Tuning a minibinder against a Corynebacterium HAD family phosphatase

The starting design is an 84-residue helical minibinder that lies across helices, loops and a short stretch of strand on a Corynebacterium HAD family phosphatase. All structures here are computed, and every binding outcome is inferred from them rather than measured.

Target: MRVEELIGVSRGILFDFNGTLSNDEGLLEQAYDSALLQLGLTRLDPGEYAALLGRSDPDIAQAVLEHRGEGARINEFLSALADIYPAASISAGCLTPDSVAFVKWLLNNDKKVGIVTGTLRSMIEPVLAEYGLAEELNCLVTIEDVQAGKPDPEGFALGAQLLAVKAQEILVFEDSNAGLAAADSLGMRVVGIGGAIETPRLAAHYSTMDDLAAEVVALEGS

Starting binder: MSEEEEEEALRRELLERLDAAIARAAARGNRRLERKLAEMRAFVEEHWDVVAEAFRKLKARGLPFTLSRLQNLYNLYAQRQRER

This is the structural model for those sequences.
Amino acid sequence: MRVEELIGVSRGILFDFNGTLSNDEGLLEQAYDSALLQLGLTRLDPGEYAALLGRSDPDIAQAVLEHRGEGARINEFLSALADIYPAASISAGCLTPDSVAFVKWLLNNDKKVGIVTGTLRSMIEPVLAEYGLAEELNCLVTIEDVQAGKPDPEGFALGAQLLAVKAQEILVFEDSNAGLAAADSLGMRVVGIGGAIETPRLAAHYSTMDDLAAEVVALEGS
Amino acid sequence: MSEEEEEEALRRELLERLDAAIARAAARGNRRLERKLAEMRAFVEEHWDVVAEAFRKLKARGLPFTLSRLQNLYNLYAQRQRER
């Protein structure tokens, strides 16, 4: 099924953020490096960050610090990360104009739209505010709002509740197998973004959010 | 600052931010957003006890109370009213 058909039959849309709505995979890793250096710690080892992908930011941060014997400094590290990442994301344009326009288009076409993310509110809120999305989104679920992160369905279940939309009427955009497992367990349809997500259970798949947004915009223009 | 002073400062800040957001939505002709924000504003005024309790719980966890948290709280409150 094509993404425009999936959108057409959906009343609610839930986006994952990092690697999905935000094209920031490498930039987030660099932000971790910068936060480590700010704390006077060694930069990430080759493959260290990649081995932790799919976990929430608090879990990744804890693992990175424990690898260095510095697990007690979690709050200092997360504060540094929250100072570094939003500014870097905005400067790099990780939420592209096309992706932002796509979210706004959904909102203007009677969809209930929210975000369910494994990142912190302090990481995502400044980015959303920069693009005028902070007030417009119908909900924001961050890792602080749940007891268990993806693949636990708790975050997506809360998102569905906040949107007041049945799971079967929700379309999810995700870049990870953990996010797929969480949403699928609730009966939500999933559109996969990027190369790291398992394809056979996806309703559709796109390499980037921009490719998807361009397809939708091209159909509107024809 | 006393707990009561903190809560009153939060209430004032939320109403100010909501008023500014309502003005921006109105200037852009976004009537759906304008109505949603007005409902949230009324929620802060009419049900401050619910908002203040949520603030205290977040403060006990070392977490700030933001406009997006107010939005989530309002959505849950509104849903419970419809289910009665």

Binder helix 4 supplies much of the interface. Its S68 hydrogen-bonds to target R121 and E125, while its Q71, N72 and N75 bond to the backbone of target L137, N138, L140 and L162. Helices 1 and 2 meet the acidic loop carrying target E135 and E136, and helix 3 reaches target E144. Mutations are always in the binder, and each trial is compared with the best design so far, called the reference.

1. The first trial combines K36G, R61H and L76D. K36 bonds to the backbone of target E135 and L137, R61 to that of target E144, and L76 rests against target Q161 and L162. The set is predicted to diminish binding sharply, and no reliable pose emerges. Glycine cannot replace lysine's bonds and aspartate suits a leucine neighbour poorly, but the effects cannot be separated.

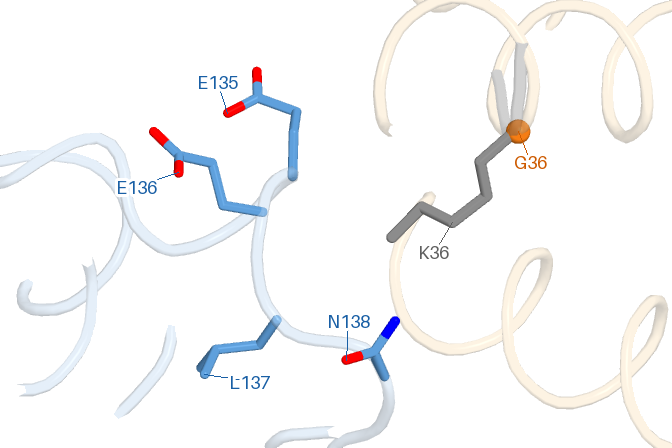
K36G overlaid on the reference pose near target E135 to N138, with the old side chain gray, the new one orange and target residues blue. Dashes in these pictures mark polar contacts in a single prediction; a bond that most other predictions lack is treated as absent in the text.

2. R69H changes a helix 4 arginine that forms a salt bridge with target D145 but also presses against the positive target R121. It is predicted to boost binding and joins the reference. Histidine gives up the bridge, stays against R121 and hydrogen-bonds to it. Relief from charge repulsion probably outweighs the lost pairing.

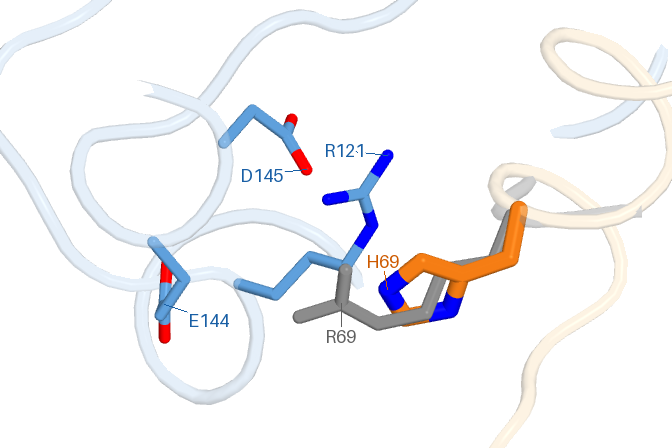
R69H beside target R121, E144 and D145.

3. Q71N, N72Q and Q79I all fall on helix 4. Q71 leans on target N138, N72 bonds to the backbone of target L140 and touches target L162, and Q79 bonds to the backbone of target Q161. Together they are predicted to be very harmful. The binder cannot be placed with confidence, perhaps because bonding to backbone requires polar side chains of just the right length.

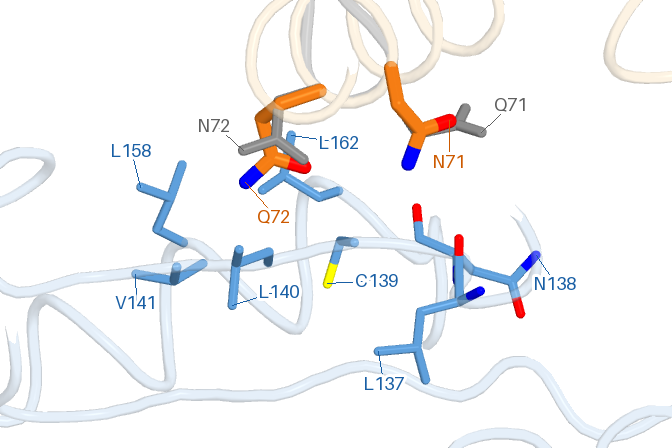
N72Q and Q71N overlaid on the reference pose near target N138, L140 and L162.

4. Next come R32H, R61Y and S68V. R32 and R61 bond to the backbone of target L107 and E144 respectively, and S68 to target R121 and E125. The combination is predicted to diminish binding greatly, leaving the pose uncertain. Valine lacks serine's hydroxyl and adds bulk, though either arginine's loss could also matter.

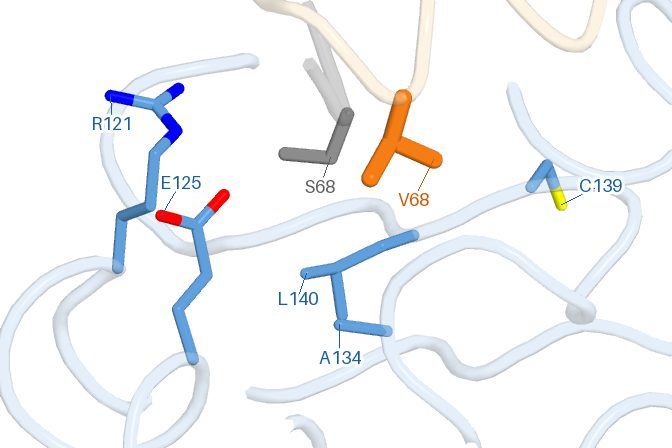
S68V near target R121, E125 and L140.

5. Q71N alone shortens the side chain lying against target N138 by one carbon. This is predicted to be very harmful. N71 bonds to the backbone of target A134 and L137 and touches target E135. Some contacts appear elsewhere, but binder R24 loses its salt bridge to target E135, and binder N75 its bond to target L162. The shorter amide may pull the interface out of register.

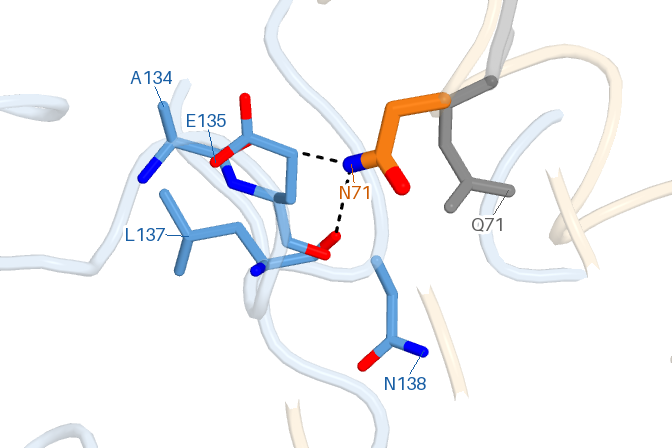
Q71N among target A134, E135, L137 and N138.

6. This trial makes L37K, R61Y and N75R. L37 grazes target E135, R61 bonds to target E144, and N75 links the backbones of target N138 and L162. Binding is predicted to diminish steeply, with no dependable pose. Arginine may be too long for the linking role at 75, although it is not tested alone.

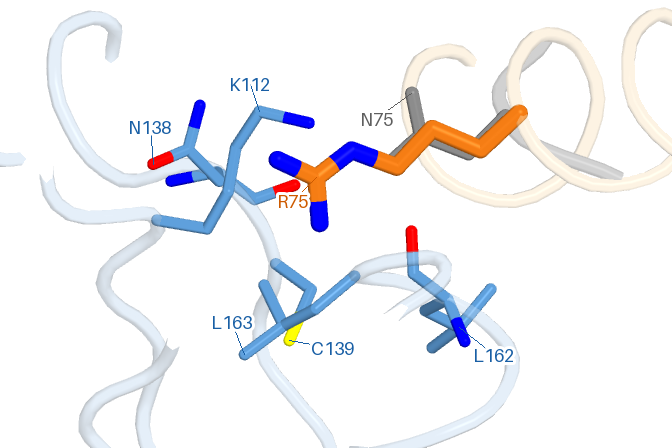
N75R overlaid on the reference pose near target K112, N138 and L162.

7. A27G removes a methyl group from helix 1, at a position with no lasting target contact. The mutation is predicted to be harmless but no help, so the reference stays. Glycine does not engage the target either, which probably explains the indifference.

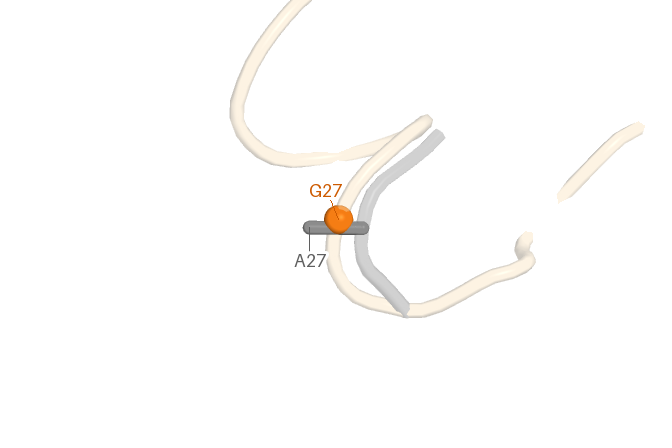
A27G, with no target residue close enough to draw.

8. R80A and Q81E alter the end of helix 4, where neither residue consistently touches the target. The pair is predicted to be helpful and is carried forward. Both positions remain out of contact, while binder R32 gains a salt bridge to target E136. Altered charge or helix stability might contribute, but local contacts do not explain the gain.

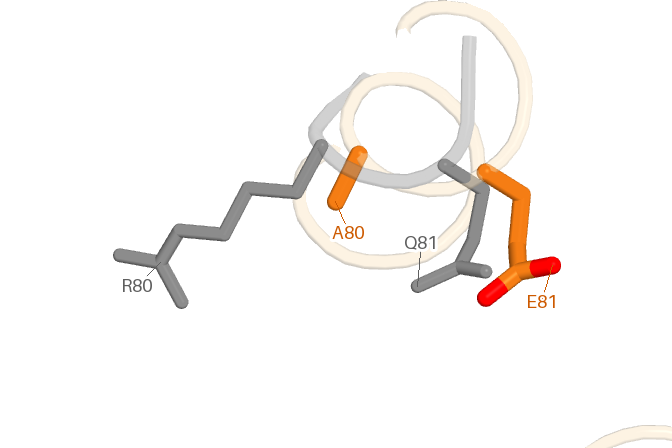
R80A and Q81E, with no target residue in drawing range.

9. E13R, away from the interface on helix 1, accompanies Q71N. In this reference Q71 touches target N138 and bonds to the backbone of target L137. The two are predicted to diminish binding severely. R13 makes no steady contact and N71 keeps the L137 bond, but the N138 contact goes, and binder N75 again loses its bond to target L162. Given trial 5, Q71N is the likely cause.

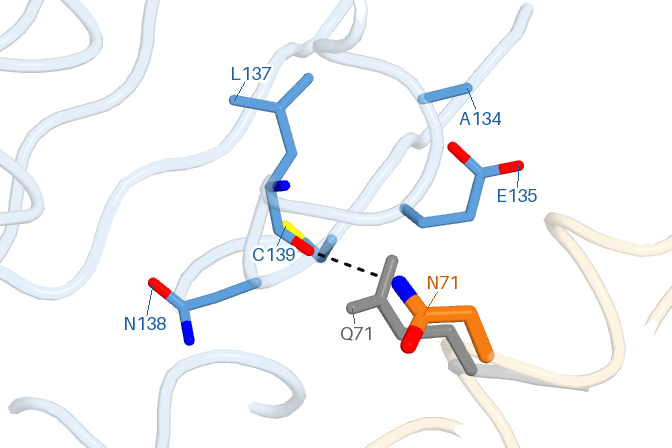
Q71N near target L137, N138 and C139.

10. R32L, L33M and L37S rework helix 2. R32 touches target L107 and pairs with target E136, L33 lies against target E135 and E136, and L37 only brushes that E135. The trio is predicted to be very harmful and yields no trustworthy pose. Losing a positive charge beside the acidic loop is one plausible contributor.

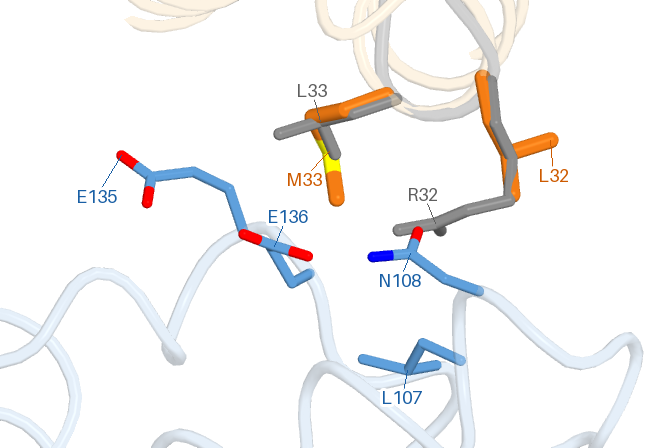
R32L and L33M overlaid on the reference pose near target L107, E135 and E136.

11. E4R, K36R and Y77W arrive together. Only K36 has steady contacts, bonding to the backbone of target E135, E136 and L137. The set is predicted to boost binding, and all three enter the reference. R36 keeps the E136 and L137 bonds, R4 and W77 stay off the target, and binder R32 lets go of target L107 and E136. These contacts do not account for the improvement, and no single mutation can be credited.

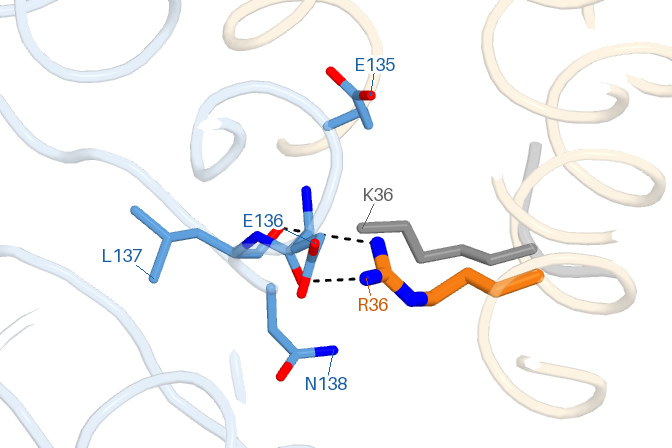
K36R beside target E135, E136, L137 and N138.

12. R28Y, R32Y and L37N replace arginines paired with target E136 and D110 respectively, plus the leucine skimming target E135. They are predicted to diminish binding by a wide margin. No convincing pose forms, plausibly because tyrosines cannot supply the charge that these carboxylates favor.

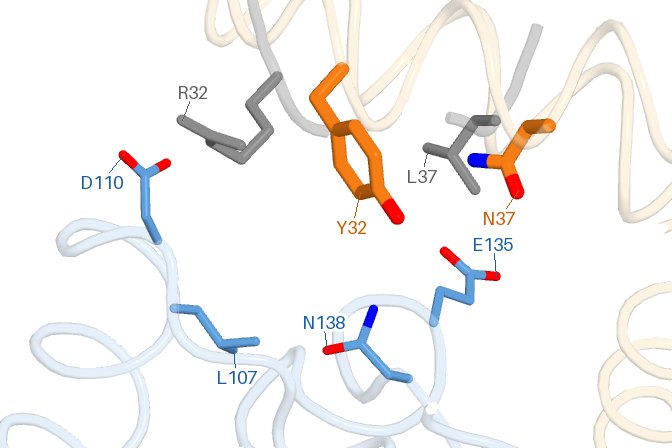
R32Y and L37N near target L107, D110, E135 and N138.

13. R32I and R61L put hydrophobic residues in place of the salt bridge to target D110 and the backbone bond to target E144. The swap is predicted to be very harmful. Neither new residue holds a target contact, suggesting that arginine's reach and polar tip matter at one or both sites.

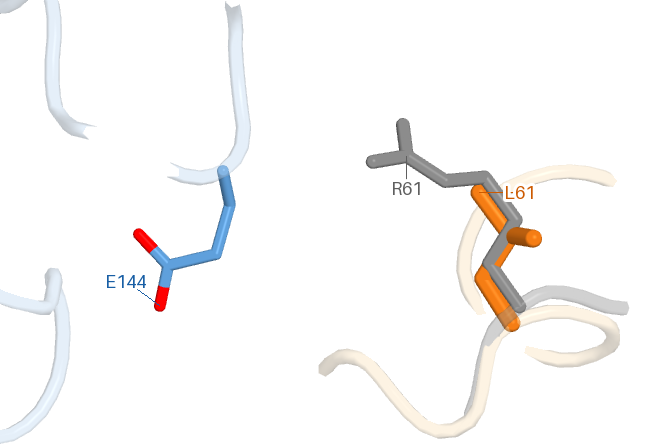
R61L near target E144.

14. R36Y exchanges the arginine bonded to the backbone of target E136 and L137 for an aromatic residue. On its own it is predicted to diminish binding sharply, and the pose becomes unreliable. Since lysine and arginine both fit here, the loop's carbonyls probably favor a flexible, positive hydrogen-bond donor.

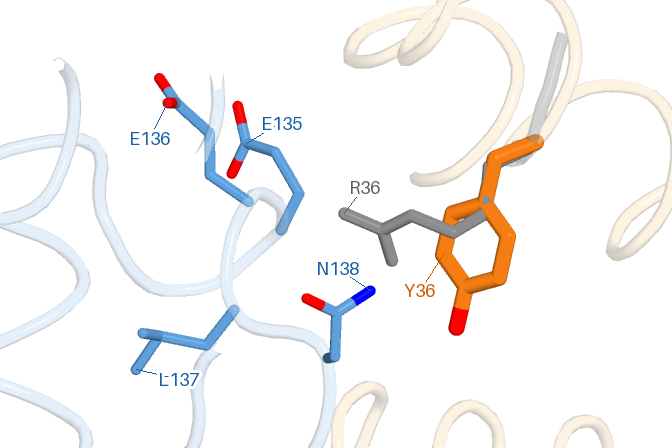
R36Y overlaid on the reference pose near target E135 to N138.

15. Q71M and L76Y change the helix 4 residues resting on target N138 and on target Q161 and L162 respectively. This pair is predicted to be very harmful. M71 extends its packing to target L137 and C139, and Y76 to target L158, yet binder N75 loses its bond to target L162. As with Q71N, new contacts may come at the cost of the helix's seating.

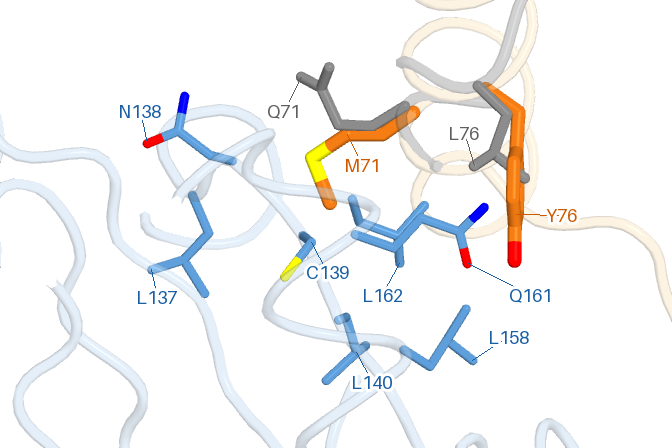
Q71M and L76Y near target L137, N138, C139, L158, Q161 and L162.

16. A21L, L33D and L76M alter packing residues: A21 touches target E135, L33 target E135 and E136, and L76 target Q161 and L162. Binding is predicted to diminish greatly. L21 and M76 keep their partners, but D33 sits near the like-charged target E136. Although binder Q71 gains a backbone bond, binder R28 and R36 lose their salt bridge and bonds to the loop. Repulsion from D33 is the likeliest reason, though it is not isolated.

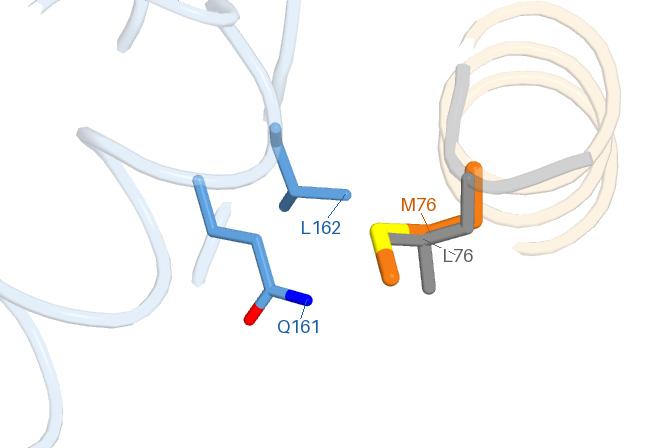
L76M against target Q161 and L162.

The best design is the one from trial 11, carrying E4R, K36R, R69H, Y77W, R80A and Q81E. It is predicted to bind far better than the start, with a confidently modelled interface.

Final binder: MSEREEEEALRRELLERLDAAIARAAARGNRRLERRLAEMRAFVEEHWDVVAEAFRKLKARGLPFTLSHLQNLYNLWAQAERER

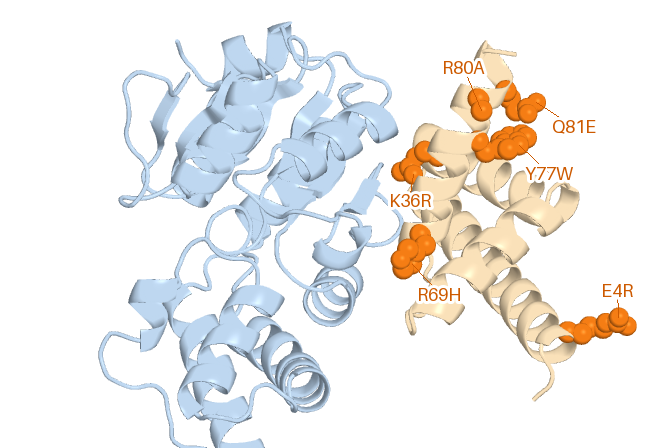
The final complex, with the target pale blue, the binder pale orange and side chains that differ from the start as orange spheres.

For this target, the predictions favor a polar helix 4 with closely matched side chains. That means a small hydroxyl at 68 for target R121 and E125, histidine over arginine at 69, glutamine at 71, and asparagines at 72 and 75 to bond to exposed backbone. Leucine at 76 covers target Q161 and L162. Around the target's acidic loop and D110, they favor long positive side chains at binder 24, 28, 32 and 36 and an uncharged packing residue at 33, while arginine at 61 reaches target E144. The evidence is cleanest for 36, 69 and 71, each mutated alone; the rest comes from grouped mutations or modelled contacts. The predictions disfavor like charges facing each other, uncharged replacements for the arginines at 32, 36 and 61, and changes that add contacts while breaking the bond from binder N75 to target L162.